Fitting a helical minibinder to a tick lipocalin

A binder for this lipocalin from Rhipicephalinae ticks must cover a surface of mixed chemistry. Along its strands, leucine and methionine side chains lie among charged groups and exposed backbone, with loops at the margins. Burying the nonpolar parts is generally rewarding, but polar groups that lose their water need new partners. Every structure and outcome described here is a computational prediction, not a measurement.

The target sequence is: MGELGPPGGPMKLDRKVYDAAGVIKMISTFNYLVFISDSENNTVFECTSAKRLYVDPEALSATYLWMFPITGREVLLRIHDGGPPGIVQFEMYKDDLPREAIVYYTNYENCAIIQADIHGEQCILWTNDKVEKAVPRDCVDYFVDSCGVIAPAHSRDLCPDY

The starting binder sequence is: SEEFKKEAVEVLKKAIEILESGKNDKASTSEFIKLMIQLNELIQENPSSKTAEYIEMLISVLQNLQDGTPPEELIKMLEDFIEAIESN

Backbone model:
């Protein structure tokens, strides 16, 4: 952890673990998130965004509306603390069982990197809409390191309005 | 609060008009969702003892839309929402 990385290789980044307080801070911070890229170059999630409808800090939970403008669909997404540090639980359907997601990184400001099993294992870089065209370096570096990819692959420049 | 009621009811009536039109294309669905987001913002900006109830009603409408509930039932849900707002 405090070691110098090899010359010319990826930076070794400190890993953080996000406990319950970190989870509530994350869901309280992000009123609106846009999909930037994923580890699989999966087109299913292109142009999607998530708007927070409600946060319940005492229940450590939030409800997001996940919008898919290419198909004109939407999905309610419930996120809550998963118990173990770094784990959140989510569900996409009324009677669906909770699934787990891993929070690899958030700066509690403009990005989050989250791995979840949605259409296969997906490691996703999310940002707010303020930085979607100029993603901060820390967000990119953690995405590359956490998701094992070279660089974000997707662009929102041609996304349809929802 | 009276301003909230007026604005929220107007948003709900516009949403009902979309459902009554019979249109279910992408543009109509997108406009319906924008109205629900607008309603959510109005509720959050005007907290009251009824806030949790209104949020639950809003989420129920969106869940039913996602589940393919017929427009007539969605309209009834929106009419019940209006009644809940106007009765407070």
């Amino acid at each position: 952890m405090g070691e110098l990385g090899p010359p010319g290789g990826p930076m070794k980044l400190d890993r953080k673990v996000y406990d319950a307080a970190g989870v509530i801070k994350m869901i309280s911070t992000f009123n609106y998130l846009v999909f930037i890229s994923d580890s699989e170059n999966n087109t299913v999630f292109e142009c999607t965004s998530a708007k927070r409808l409600y946060v319940d800090p005492e229940a450590l939970s939030a409800t997001y509306l996940w919008m898919f403008p290419i198909t004109g669909r939407e999905v309610l997404l419930r996120i809550h603390d998963g118990g173990p540090p770094g784990i959140v639980q989510f569900e996409m359907y009324k009677d669906d069982l909770p699934r787990e997601a891993i929070v690899y990184y958030t700066n509690y400001e403009n990005c989050a990197i989250i791995q979840a099993d949605i259409h296969g294992e997906q490691c996703i870089l999310w940002t707010n809409d303020k930085v979607e065209k100029a993603v901060p370096r820390d967000c990119v570096d953690y995405f590359v390191d956490s998701c094992g990819v070279i660089a974000p692959a997707h662009s929102r420049d041609l996304c349809p309005d929802y | 609060s009276e301003e909230f009621k007026k604005e929220a009811v107007e948003v709900l009536k516009k949403a009902i008009e979309i459902l009554e039109s019979g249109k279910n294309d992408k543009a109509s669905t997108s406009e319906f969702i924008k109205l629900m987001i607008q309603l959510n913002e109005l509720i959050q900006e005007n907290p009251s003892s009824k806030t949790a109830e209104y949020i639950e009603m809003l989420i129920s409408v969106l869940q039913n839309l996602q589940d393919g509930t017929p427009p007539e039932e969605l309209i009834k849900m929106l009419e019940d929402f209006i009644e809940a707002i106007e009765s407070n």

The binder presents its second and third helices to the target. Helix 2 runs from the loop around target Pro69 and the chain end at Tyr162 toward target Lys51 and Leu53. Helix 3 crosses target Tyr54, Thr63 and Leu76. Each step makes one or more changes to the template, meaning the best binder so far.

The first step combines K26E, K34E, I55L and I59M, and is computed to be strongly unfavorable. In the template, binder Lys26 hydrogen-bonds to the backbone of target Pro69 and Ile70, and binder Lys34 to that of target Tyr162. The two isoleucines rest on target Tyr54 and Thr63. The variant has no reliable bound pose. Glutamate cannot donate hydrogen bonds as lysine does, which may matter, but the four changes cannot be judged separately.

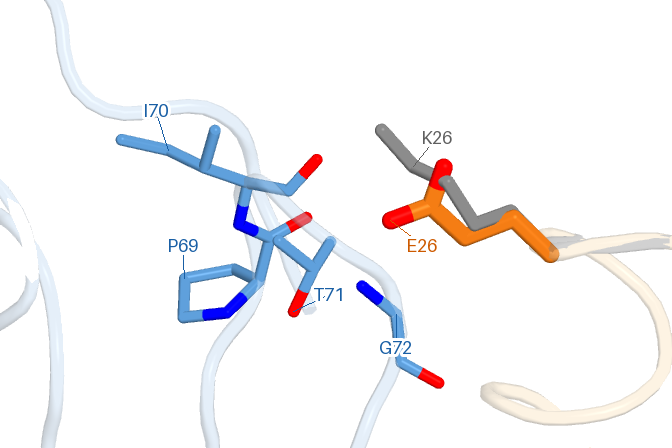
K26E near target Pro69, Ile70, Thr71 and Gly72, with the variant laid onto the template's pose; the old side chain is gray, the new one orange and target residues blue. Dashes in these pictures mark polar contacts in a single prediction; only those that persist from model to model count as bonds in the text.

Q66N is predicted to weaken binding. Binder Gln66, in helix 3, lies against target Val75 and hydrogen-bonds to the backbone of target Leu76 and Met92. Asparagine offers the same amide on a shorter stem, and the model finds no convincing placement for this variant. Lost reach is a plausible cause.

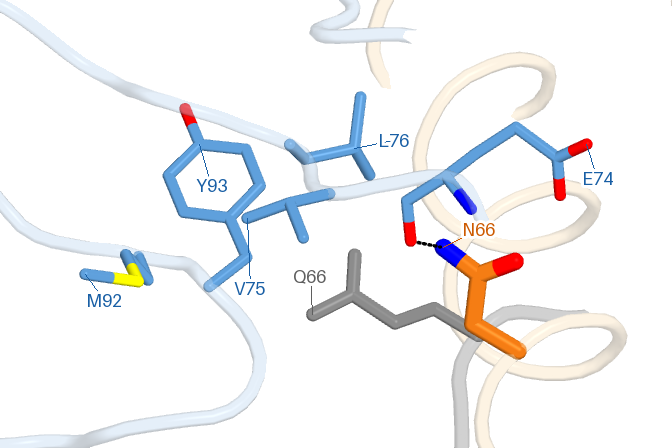
Q66N with target Glu74, Val75, Leu76, Met92 and Tyr93.

N40A, in helix 2, leaves predicted binding about the same. Binder Asn40 touches target Leu53 and hydrogen-bonds to its backbone, while alanine keeps only the packing. Other contacts shift, with binder Gln66 trading its bond to the target Leu76 backbone for one to the Glu74 backbone. The asparagine's bond seems dispensable, and the template stays as it is.

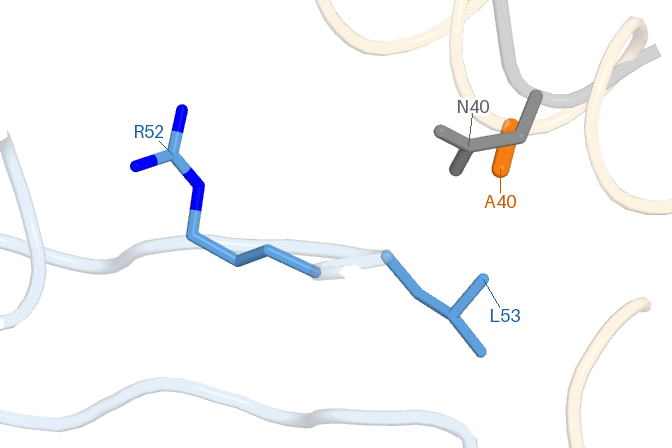
N40A beside target Arg52 and Leu53.

With S60D and Q66I together, the binder is far more likely to bind, by the model. Binder position 60 has no lasting contact with the target before or after. At position 66, isoleucine gives up the glutamine's hydrogen bonds and packs along target Glu74, Val75 and Leu76. A branched hydrocarbon may suit this stretch of strand better than a flexible amide, although the aspartate could also contribute indirectly. Both changes enter the template.

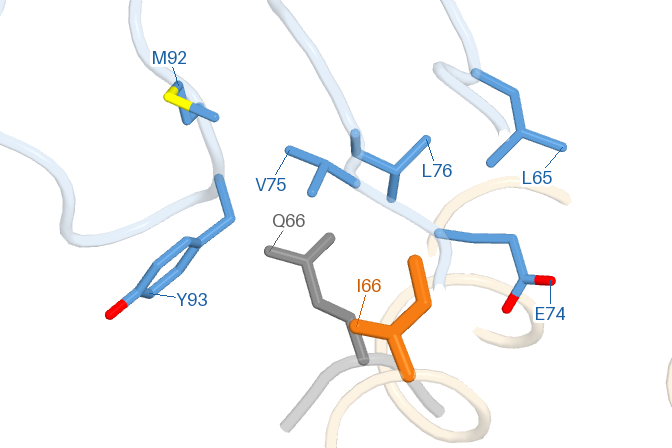
Q66I among target Leu65, Glu74, Val75, Leu76, Met92 and Tyr93.

A52K is predicted to be helpful and is carried forward. Binder Ala52, early in helix 3, makes no steady contact, whereas lysine just reaches target Tyr54 and Asp56. So light a touch explains little by itself, but a positive charge near the aspartate probably adds some attraction.

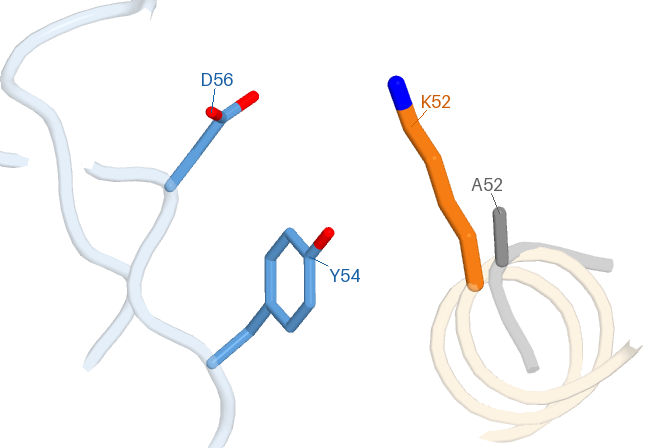
A52K near target Tyr54 and Asp56.

The combination of K26S, Q44I, I55S and I66N is predicted to weaken binding severely. Binder positions 26 and 44 lose their hydrogen bonds to the backbone of target Ile70 and Leu53, respectively. Binder Ser55 still meets target Tyr54, but Asn66 only grazes target Glu74 and Lys94 where isoleucine lay along the strand. The loss at position 66 echoes the earlier asparagine result, though any of these changes may share the blame.

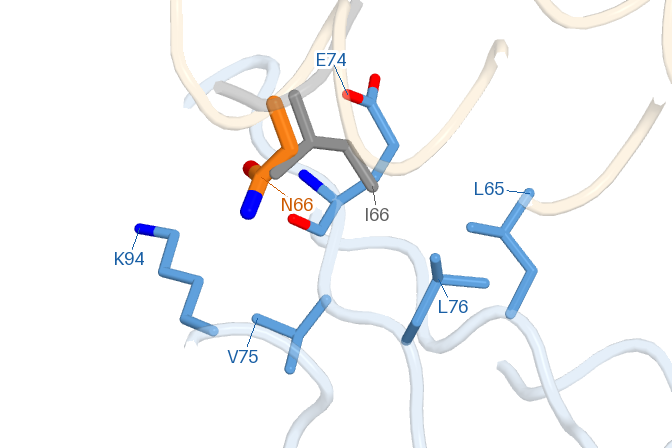
I66N with target Leu65, Glu74, Val75, Leu76 and Lys94.

Q63M is computed to be unfavorable. Binder Gln63, in helix 3, rests on target Leu76 and hydrogen-bonds to target Arg78. Methionine keeps the leucine contact and adds one with target Tyr93, but loses the hydrogen bond. The extra nonpolar contact apparently does not make up for removing an amide from this partly polar spot.

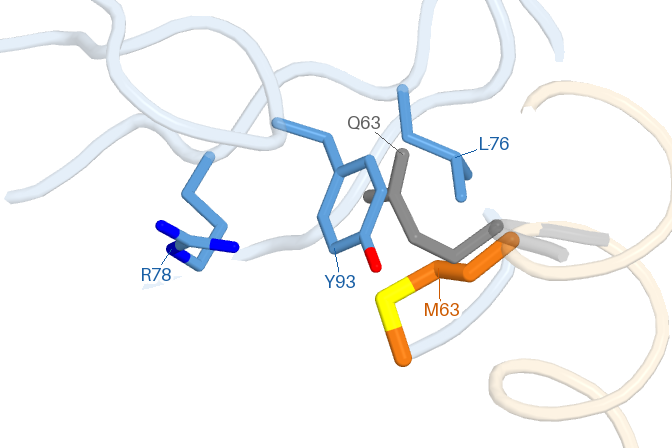
Q63M near target Leu76, Arg78 and Tyr93.

Pairing K34F with K52R is predicted to be harmful. Binder Lys34 lies against target Tyr162, and phenylalanine finds no steady partner in its place. Binder Arg52 forms a salt bridge with target Asp56, which the lysine only brushes. The lost tyrosine contact may be the cost, but the pair does not settle this, and a new salt bridge clearly does not guarantee a better prediction.

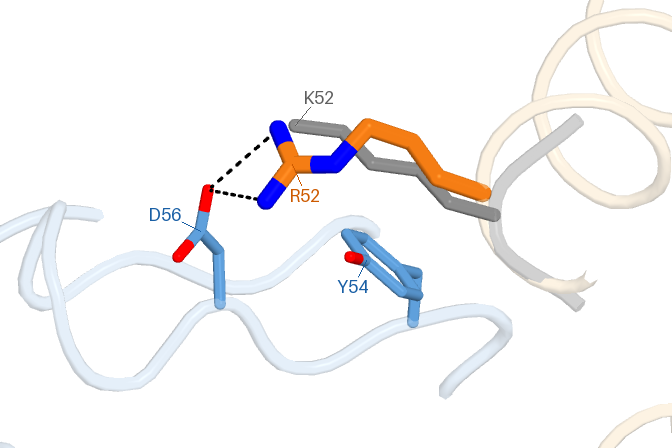
K52R near target Tyr54 and Asp56.

I37Q makes the design less likely to bind, by the model. Binder Ile37, midway along helix 2, packs against target Lys51 and Met67. Glutamine makes only glancing contact with these residues and target Leu65. A polar amide is probably a poor match for a patch formed by methionine, leucine and the hydrocarbon stem of a lysine.

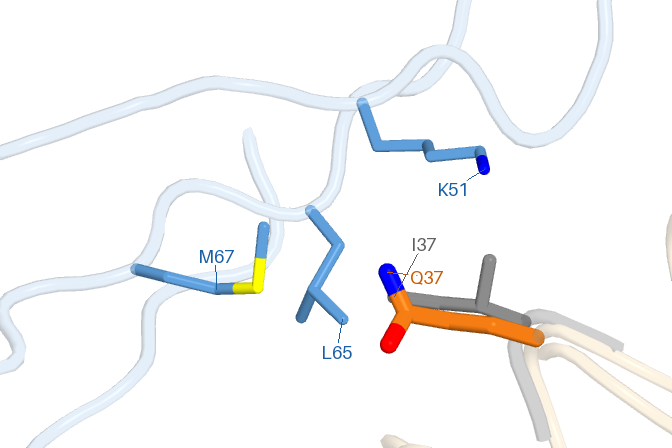
I37Q facing target Lys51, Leu65 and Met67.

N40I is predicted to be harmless, but brings no gain and is not kept. Isoleucine stays against target Leu53 without the asparagine's backbone hydrogen bond, and binder Ile37 loses contact with target Met67. The larger hydrocarbon finds no additional partner.

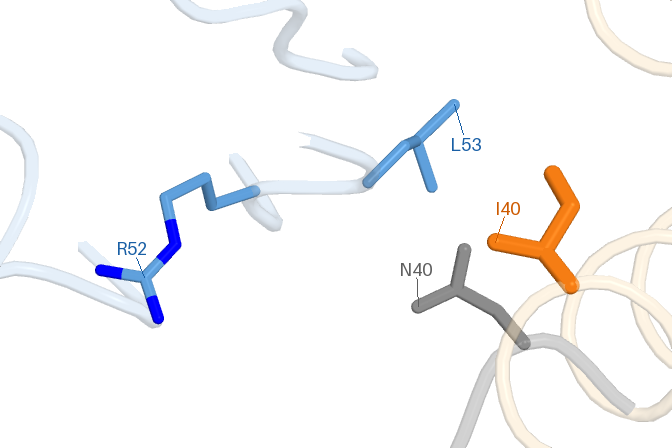
N40I beside target Arg52 and Leu53.

Making N40A and Q44A together is computed to be about neutral. Both helix 2 amides hydrogen-bond to the backbone of target Leu53 in the template. Binder Ala40 still touches that leucine, while Ala44 is out of contact. Either the bonds are worth little or the effects of the two changes offset each other. The template is retained.

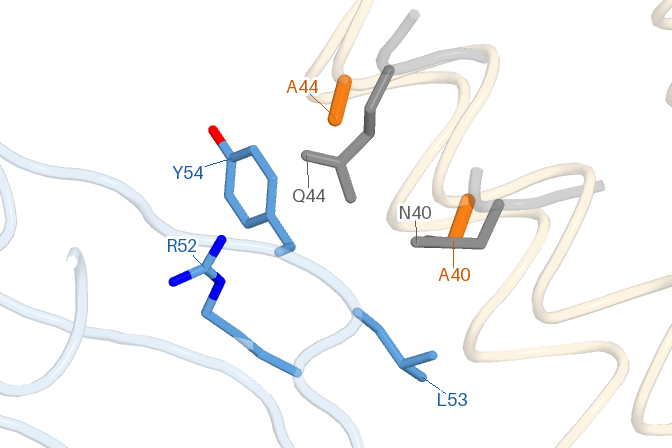
N40A and Q44A along target Arg52, Leu53 and Tyr54.

The set T29S, E41R, Q44R and I55Y is predicted to weaken binding. Binder Arg41 loses the salt bridge that glutamate makes with target Lys51. Binder Arg44 gives up the bond to the target Leu53 backbone and puts another positive charge near that same lysine. Binder Tyr55 keeps the contact with target Tyr54, and position 29 touches nothing steadily in either form. Replacing attraction with repulsion is the likeliest explanation, though no change is tested alone.

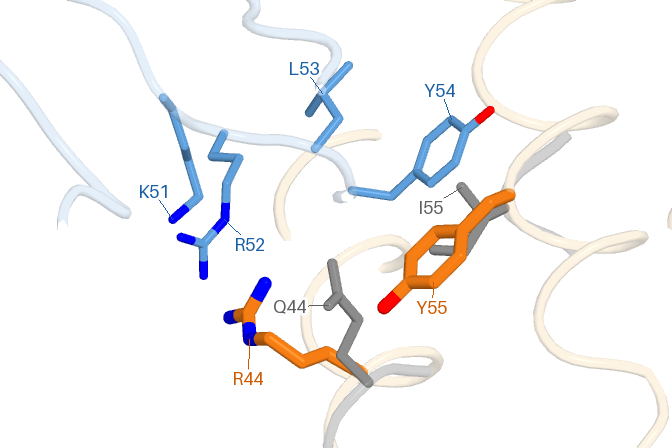
I55Y and Q44R with target Lys51, Arg52, Leu53 and Tyr54.

Predicted binding hardly moves with I33V, Q44H, K52R and L58I, and none is adopted. Binder Val33 meets target Glu74 as isoleucine does, and position 58 remains off the interface. Binder His44 loses the backbone bond and only skims target Leu53 and Tyr54, while Arg52 lies on target Tyr54 and pairs with Asp56. Arginine is therefore tolerated in this company, which adds to the suspicion of Phe34 in the earlier pair.

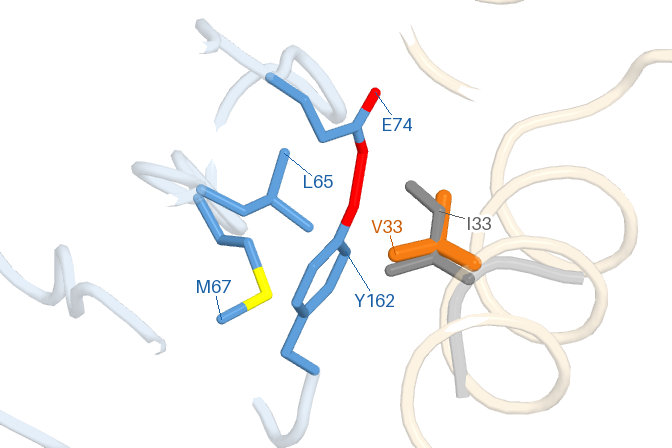
I33V among target Leu65, Met67, Glu74 and Tyr162.

N40A alone, now on the template carrying Lys52, Asp60 and Ile66, is predicted to strengthen binding and is adopted. Alanine again keeps the packing on target Leu53 without the hydrogen bond. Binder Gln44 gains contact with target Tyr54, and binder Ile59 with target Tyr93, while binder Ile37 leaves target Met67. The small side chain may let the helices settle differently. Since N40A was neutral on the starting binder, its value seems to depend on context. It was also neutral on this template when joined by Q44A, which suggests that Gln44 contributes.

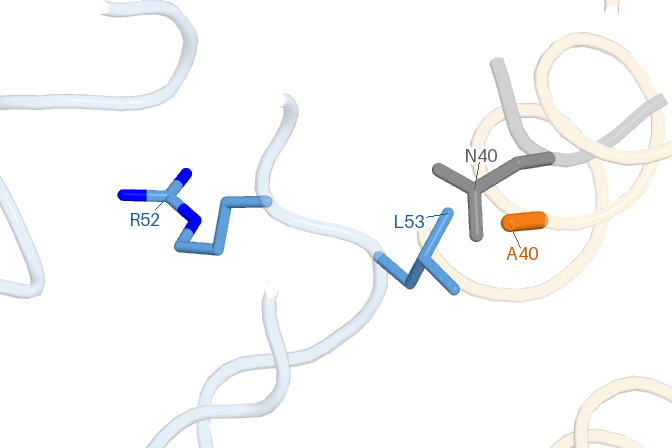
N40A next to target Arg52 and Leu53.

The group E3K, T29H, K34H and E45N is computed to be favorable, and all four changes join the template. None of the old residues has a steady target contact in the preceding model. Binder His29 now packs against target Glu74 and hydrogen-bonds to it, and binder His34 rests on target Tyr162. Binder Leu62 and Gln63 also gain packing on target Leu76 and Tyr93, respectively. Histidine combines a flat ring with hydrogen-bonding nitrogens, which could suit both sites. Binder Lys3 and Asn45 stay off the interface, but they make the binder less negative and may also matter.

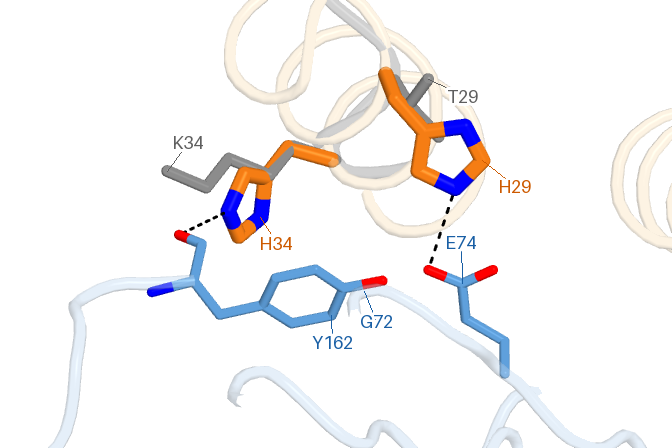
T29H and K34H with target Gly72, Glu74 and Tyr162.

H29G with I37L is predicted to be harmful. Glycine removes the histidine's contacts with target Glu74 and generally makes a helix less stable. Binder Leu37 keeps target Lys51 but touches Met67 in place of Leu65, and binder Gln63 loses target Tyr93. Because the leucine still packs, the missing histidine is the more obvious suspect, though the two effects are not separated.

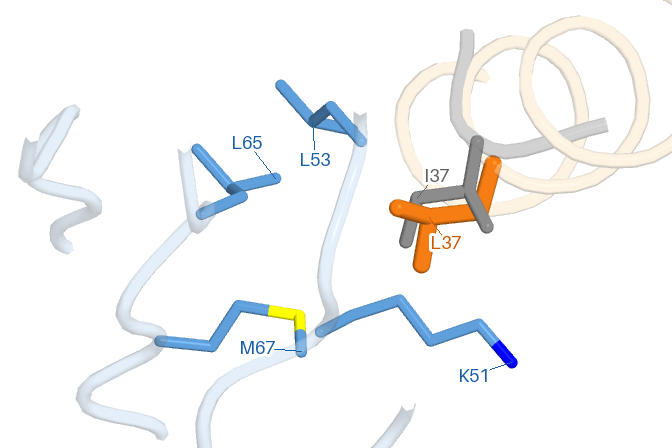
I37L facing target Lys51, Leu53, Leu65 and Met67.

L62A has no clear effect on predicted binding, so the template keeps its leucine. Binder Leu62, in helix 3, sits against target Leu76, which alanine scarcely reaches, and binder Gln63 again loses target Tyr93. The contacts do not explain why these losses cost so little.

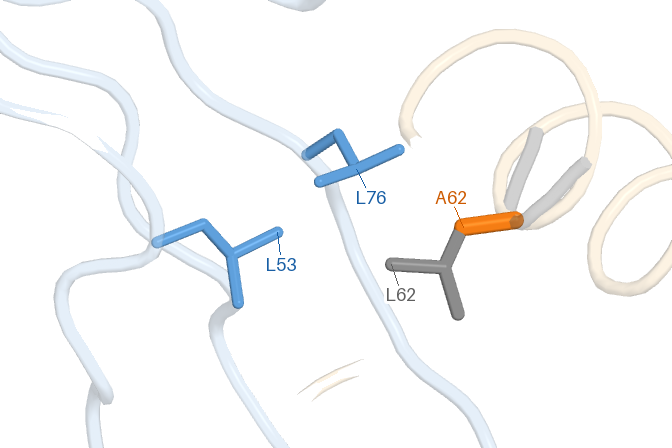
L62A near target Leu53 and Leu76.

The best design overall carries E3K, T29H, K34H, N40A, E45N, A52K, S60D and Q66I. By the model it is far more likely to bind than the starting binder, and its interface is predicted with confidence.

Its sequence is: SEKFKKEAVEVLKKAIEILESGKNDKASHSEFIHLMIQLAELIQNNPSSKTKEYIEMLIDVLQNLIDGTPPEELIKMLEDFIEAIESN

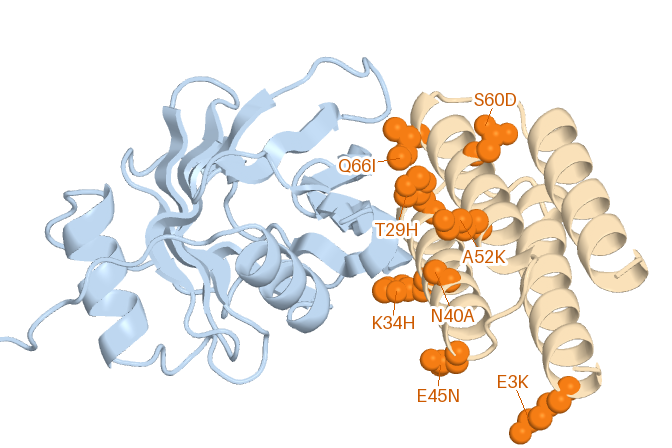
The final complex, with the target pale blue, the binder pale orange and side chains that differ from the start shown as orange spheres.

Against this target, the predictions favor nonpolar side chains on the strands, with matched polar groups around them. Binder Ile66 lies along target Glu74 and Leu76, and binder Ile37 covers target Lys51 and Leu65. Binder Ile55 and Ile59 extend the packing to target Tyr54, Thr63 and Tyr93. At target Leu53, a small alanine at binder position 40 does best, supported by Gln44 bonding to the backbone.

The favored charges are complementary, with binder Glu41 opposite target Lys51 and binder Lys52 forming a salt bridge with target Asp56 in the final model. Binder Lys26 supplies a hydrogen bond to the target's Pro69 loop, and histidines at binder positions 29 and 34 engage target Glu74 and Tyr162. The evidence for these histidines, and for Lys26, Glu41, Ile55, Ile59 and Ile66, comes only from combined changes. Binder position 62 tolerates a smaller residue. Single changes argue against asparagine at position 66, glutamine at 37 and methionine at 63. With less certainty, the predictions also disfavor acidic residues at 26 and 34, glycine at 29, and positive charge facing target Lys51.